We start with a 79-residue minibinder modelled against the PH domain of Drosophila melanogaster anillin.

Here is the target: SVEYKGFLTMFEDISGFGAWHRRWCYLNGSVINYWKYPDDEKRKTPMGSIDLNSCTSQKVTTAPRDICARLNTMLLECERPALETDQESLIIVPNGRTTTVRHLLSADTKEEREEWCAYLNKALT

And here is the starting design: MLTEEERERAREDFKAAFERFKRNPDIAAFNYAIEEEGDDYVLNVILRNRRTGERRFLQRRGPPDAIGRMVEEILREVQ

Predicted complex (target, then binder):
Amino acid sequence: SVEYKGFLTMFEDISGFGAWHRRWCYLNGSVINYWKYPDDEKRKTPMGSIDLNSCTSQKVTTAPRDICARLNTMLLECERPALETDQESLIIVPNGRTTTVRHLLSADTKEEREEWCAYLNKALT
Amino acid sequence: MLTEEERERAREDFKAAFERFKRNPDIAAFNYAIEEEGDDYVLNVILRNRRTGERRFLQRRGPPDAIGRMVEEILREVQ
């Protein structure tokens, strides 16, 4: 079973205005859970989760420059049922009955990105 | 080398300037980053035009004390 943890800086789009937030991320099996601080991992419910089983690609890709300003950023695309409140943005892509959500996951260093890529790709297989 | 205080100030300057423009009907979404390259500070911004759907990548490079000016130049260019 795949298991890996560390910091990732994640882009979150709130009402069309986004920001990058540093999160403590724990990949366990097919789910990435995340918190604000490492100490929260065993004490609080996650702030959010990424379900790798909902991802539409077989591997992590590099975030393209036309949607991502940060270097060392991985892209995961996941699909969920469409919501009436969905608005198209750089990371929300409505497709009729479904919506593609682009997760931009930025590592602090090239070395950390490579480690995250390896574990994420293993989890996606 | 930039300190974390300098980086936070640059992000605050960009956010404040962009707040003056967030009512702009032509801007649908944005993404930005401020990065070091040598002795320069590079500001990268991606905007989506609401009417046309066109994405624009805008970049400025300069010393740390130019961050506020670079932010204003980018925002002015998208008007």

Every structure and binding effect we discuss is computed, not measured in a laboratory.

The binder sits with its first strand against the target, making a backbone hydrogen bond from its Tyr32 to target Trp20. Its Phe18, Lys22 and Phe30 gather around target Phe17, while its second and third strands meet the target loop from Arg65 to Arg70. Binder Arg48 and Arg55 form salt bridges with target Glu88 and Asp66, respectively.

Our first trial is N31L. Binder Asn31 rests against target Phe11 and hydrogen-bonds to the backbone of Ile67 and Ala69. We examine predicted binding, and the result is a loss relative to the start. No reliable pose emerges. Leucine is similar in size but lacks the amide, so those hydrogen bonds probably matter.

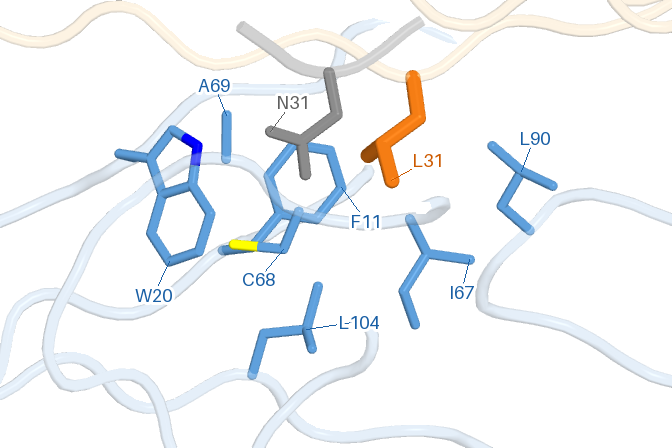
N31L is shown near target Phe11, Ile67 and Ala69, with the old side chain gray, the new one orange and target residues blue. Here and below, any dashes link polar atoms that lie close in one sampled model; the discussion ignores those that don't recur across predictions.

Trial 2 pairs A28E with R56K. Binder Ala28 grazes target Gly16, and Arg56 has no consistent partner. With both applied, predicted binding goes down. The binder's placement becomes uncertain, and such sparse contacts don't explain why.

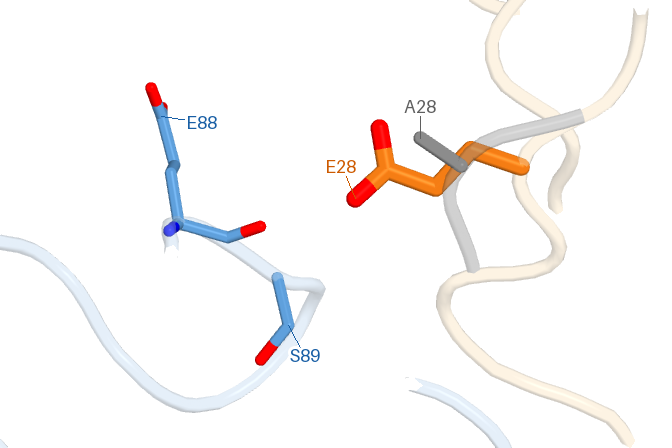
A28E is laid onto the earlier pose beside target Glu88 and Ser89.

Trial 3 combines I46N and F57A. Binder Ile46 nestles against target Asp66 through Ala69 and Leu90, while Phe57 leans on target Arg65. Carrying both, the binder forms a weaker predicted interaction than the start, with no dependable pose. Removing two hydrophobic side chains plausibly costs packing.

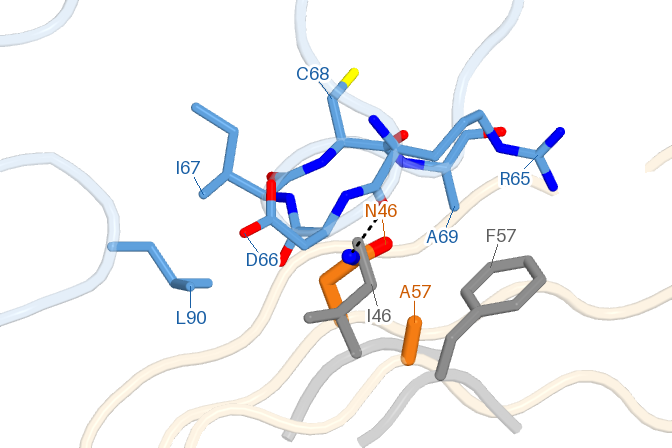
I46N and F57A appear with target Arg65 through Ala69 and Leu90.

Trial 4 changes that same loop-facing isoleucine alone, with I46R. In summary, a predicted setback. The pose is unresolved, but a long, charged side chain likely fits poorly where a compact hydrophobic one sits.

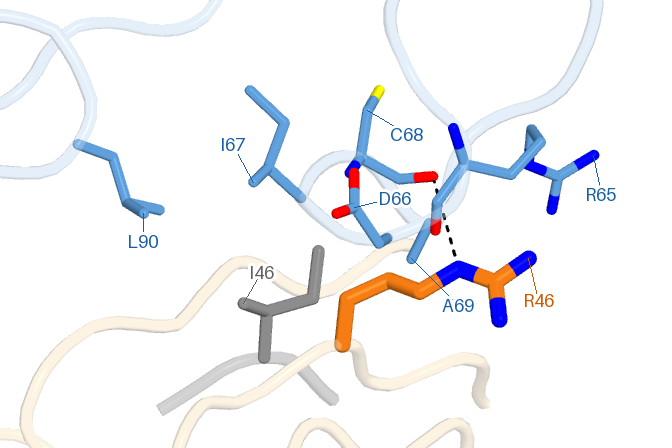
I46R faces target Arg65 through Ala69 and Leu90.

Trial 5 joins N31L with R48D, altering the binder's links to the target's loop backbone and Glu88. Computed binding shows a loss, again without a trustworthy pose. Beyond the missing amide, aspartate may repel Glu88.

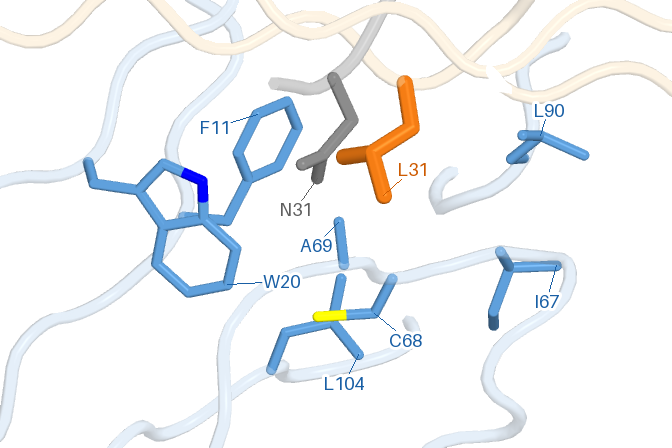
N31L is drawn among target Phe11, Trp20, Ile67 and Ala69.

Trial 6 brings A29L and A33D. Binder Ala29 touches target Ser89, and Ala33 touches target Ala69 and Arg70. Apply these, and predicted binding goes up sharply, making this the current lead.

The pose shifts. Binder Leu29 meets target Phe17, and Asp33 keeps its neighbours while adding a salt bridge to Arg70. Binder Arg11 now engages target Ala19, Trp20 and His21, while Ile46 lets go of target Asp66 and Leu90. Hydrophobic cover and charge pairing could both help; we cannot separate them.

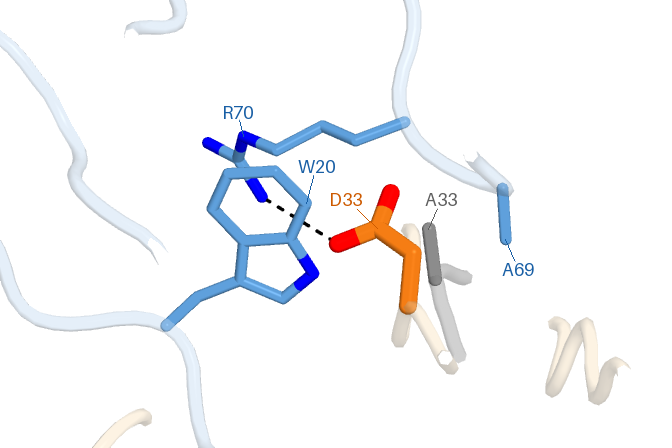
A33D sits beside target Trp20, Ala69 and Arg70.

Trial 7 is F30Y. In the shifted pose, binder Phe30 lies against target Ile67 and Leu90. Carrying tyrosine, the binder forms a stronger predicted interaction than the current lead, so we keep it. The ring retains both contacts and gains a hydrogen bond to target Arg102, so the added hydroxyl is the likely reason.

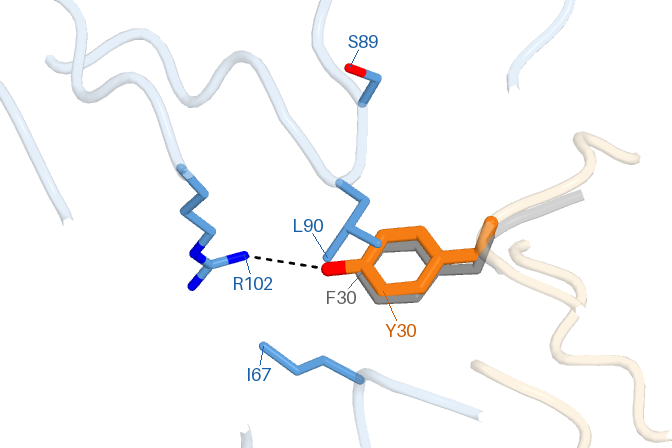
F30Y is shown with target Ile67, Ser89, Leu90 and Arg102.

Trial 8 pairs N31F with Y32I. Binder Asn31 now touches target Cys68 and Leu90 and bonds to the Ala69 backbone. Binder Tyr32 contacts target Phe11 and Ala19, alongside its Trp20 bond. The prediction, in short, is a large setback, with no credible pose. Losing the amide, the tyrosine ring or both could unsettle this strand.

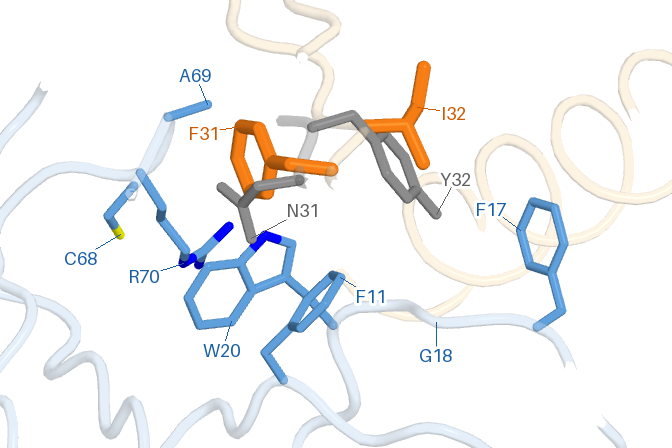
N31F and Y32I are overlaid on the earlier pose near target Phe11, Trp20 and Ala69.

Trial 9 combines D13E and F57M. Binder Asp13 makes no lasting target contact, and Phe57 now rests on target Asp66. We examine predicted binding and find a gain, so both substitutions join the current lead. Glu13 still has no regular partner, and Met57 only brushes target Arg65 and Asp66. The contacts leave this gain unexplained.

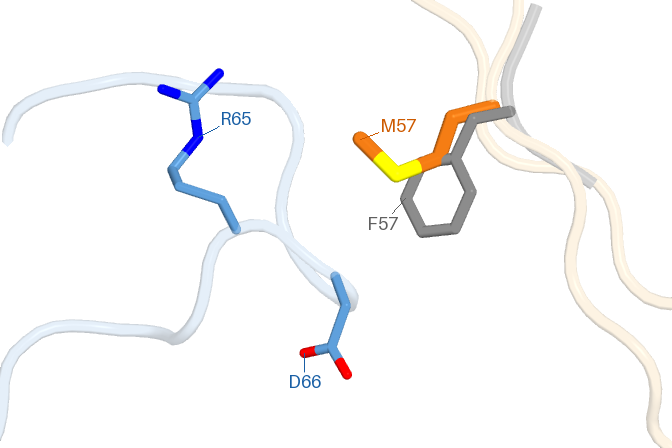
F57M appears next to target Arg65 and Asp66.

Trial 10 is N31Y with Y32V. Binder Asn31 holds the target's Ala69 backbone, and Tyr32 lies against target Phe11, Ala19 and Trp20. With these applied, predicted binding falls steeply and no clear placement survives. A bulky ring at 31 may crowd the loop, while valine may leave a gap.

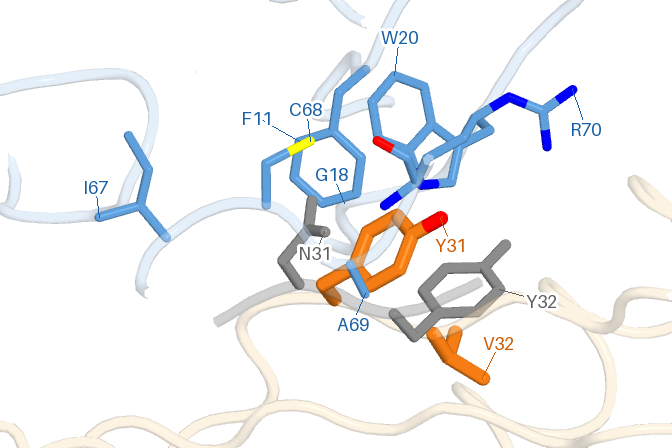
N31Y and Y32V are laid onto the earlier pose by target Phe11, Trp20 and Ala69.

Trial 11 combines F14Y and N31E. Binder Phe14 touches target Phe17, and Asn31 sits as before. This variant's modelled interaction is far weaker than the current lead's, and its pose is uncertain. Either the hydroxyl or the charge could be costly to bury.

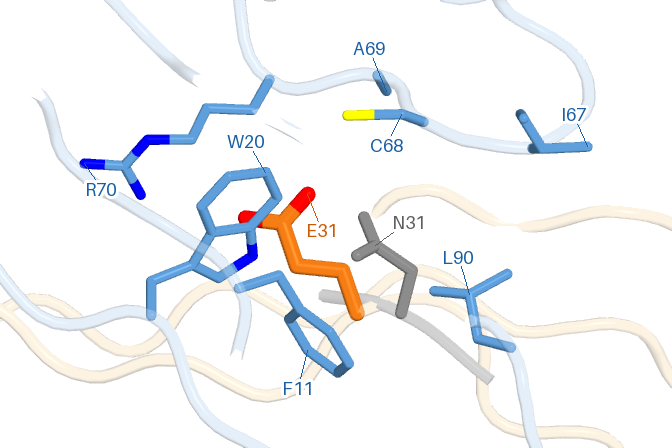
N31E is drawn with target Trp20, Cys68, Ala69 and Leu90.

Trial 12 brings E35W and I46H. Binder Glu35 skims target Arg70, while Ile46 fits against target Ile67, Cys68 and Ala69. In summary, a large predicted setback, without a reliable pose. Histidine's flat, polar ring may suit that loop poorly, though tryptophan could contribute too.

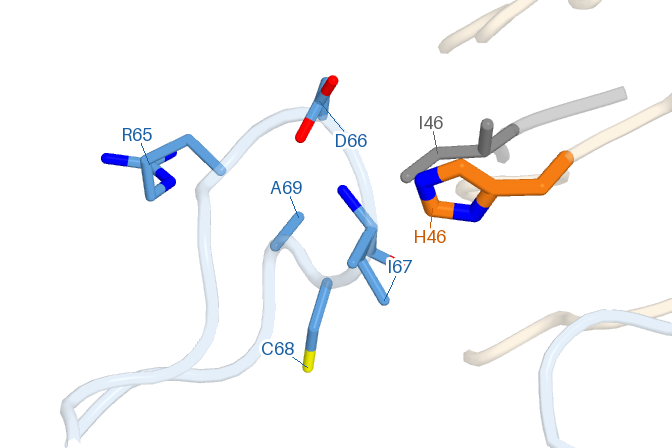
I46H faces target Arg65 through Ala69.

Trial 13 pairs R11L with Y32T. Binder Arg11 contacts target Ala19 and His21 and bonds to the Trp20 backbone, while Tyr32 covers target Phe11, Ala19 and Trp20. Computed binding shows a heavy loss against the current lead. The pose shifts, Leu11 disengages, and Thr32 keeps only the backbone bond. Binder Tyr30 also loses its bond to target Arg102. The two original side chains may together hold the binder in position.

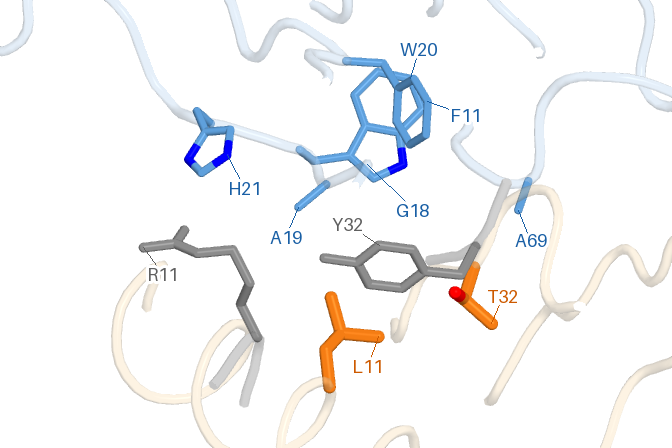
Y32T and R11L appear with target Phe11, Ala19, Trp20 and His21.

Trial 14 combines N31E, at the contact with target Ala69, and D65R, in a binder loop with no persistent target partner. Apply both, and predicted binding drops sharply. Yet Glu31 hydrogen-bonds to target Trp20 and the Cys68 and Ala69 backbone, while binder Arg65 stays unengaged. Binder Tyr30 loses its Arg102 bond, and Tyr32 its packing against target Phe11 and Trp20. Perhaps a longer, charged residue makes its contacts at its neighbours' expense.

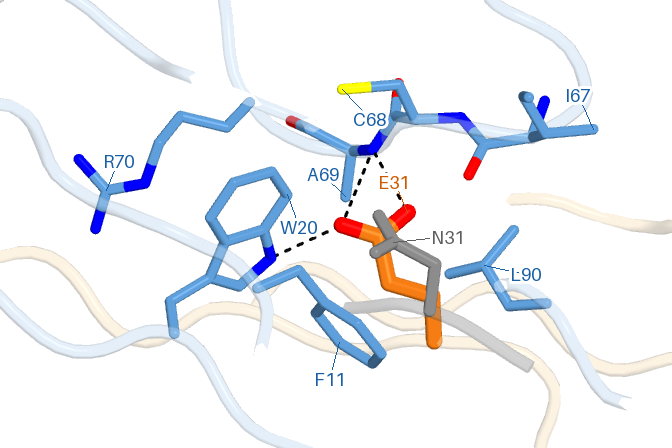
N31E is shown among target Phe11, Trp20, Cys68 and Ala69.

Trial 15 is E8R with L29N. Binder Glu8 has no stable contact, and Leu29 covers target Phe17. Carrying these, the binder forms a weaker predicted interaction than the current lead. Arg8 finds no partner, Asn29 turns to target Ser89, and other contacts rearrange. Losing hydrophobic cover on Phe17 is a plausible cause.

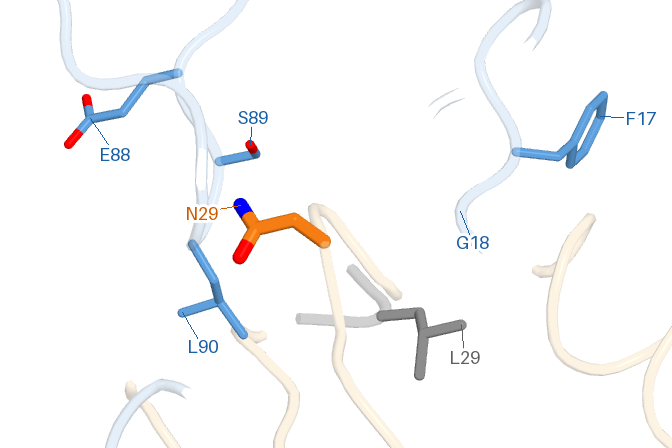
L29N sits near target Phe17 and Ser89.

Trial 16 is I46L, at the isoleucine touching target Ile67, Cys68 and Ala69. The predicted verdict is a large setback. Leucine keeps only Ile67, and binder Tyr32 loses its packing against target Trp20. Since the two residues are isomers, shape appears to matter here beyond hydrophobicity.

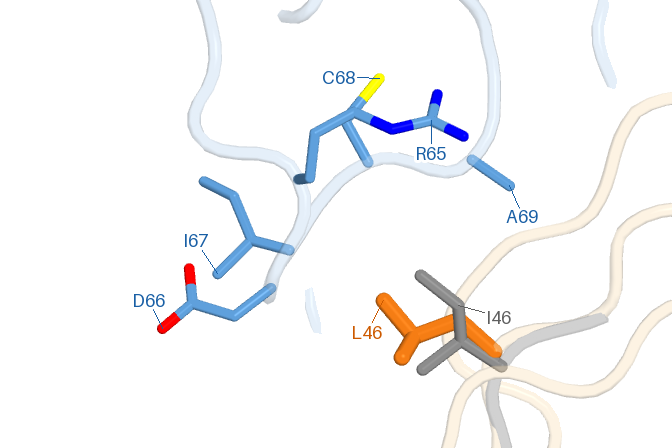
I46L is drawn against target Arg65 through Ala69.

The best design overall therefore comes from trial 9. It carries D13E, A29L, F30Y, A33D and F57M, and is predicted to bind far better than the start.

Here is its sequence: MLTEEERERAREEFKAAFERFKRNPDIALYNYDIEEEGDDYVLNVILRNRRTGERRMLQRRGPPDAIGRMVEEILREVQ

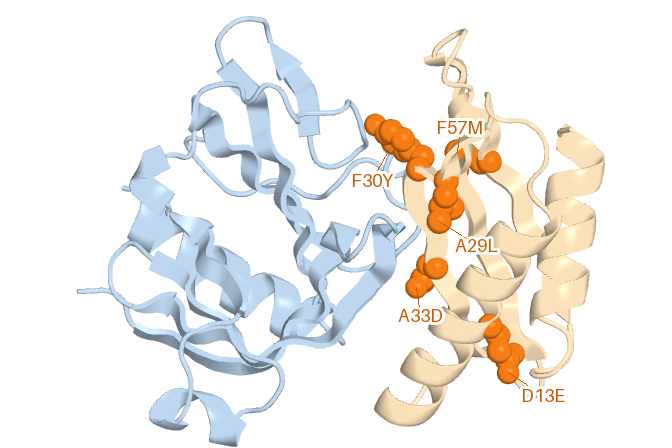
The final complex shows the target in pale blue and the binder in pale orange, with substituted side chains as orange spheres.

So what does this target want? The predictions favor a first binder strand with hydrophobic Leu29 on target Phe17, Tyr30 reaching target Arg102, small, neutral Asn31 bonding to the loop backbone, aromatic Tyr32 over target Phe11 and Trp20, and acidic Asp33 beside target Arg70. Around it, they favor beta-branched Ile46 against the loop, and the best model keeps binder Phe14 and Phe18 on target Phe17, with binder arginines 11, 48 and 55 reaching target Trp20, Glu88 and Asp66.

The evidence is cleanest at binder positions 30, 31 and 46, where substitutions stand alone. The predictions discourage hydrophobic, bulky or charged replacements at 31, smaller side chains at 32, probably a polar one at 29, and every alternative tried at 46, even leucine.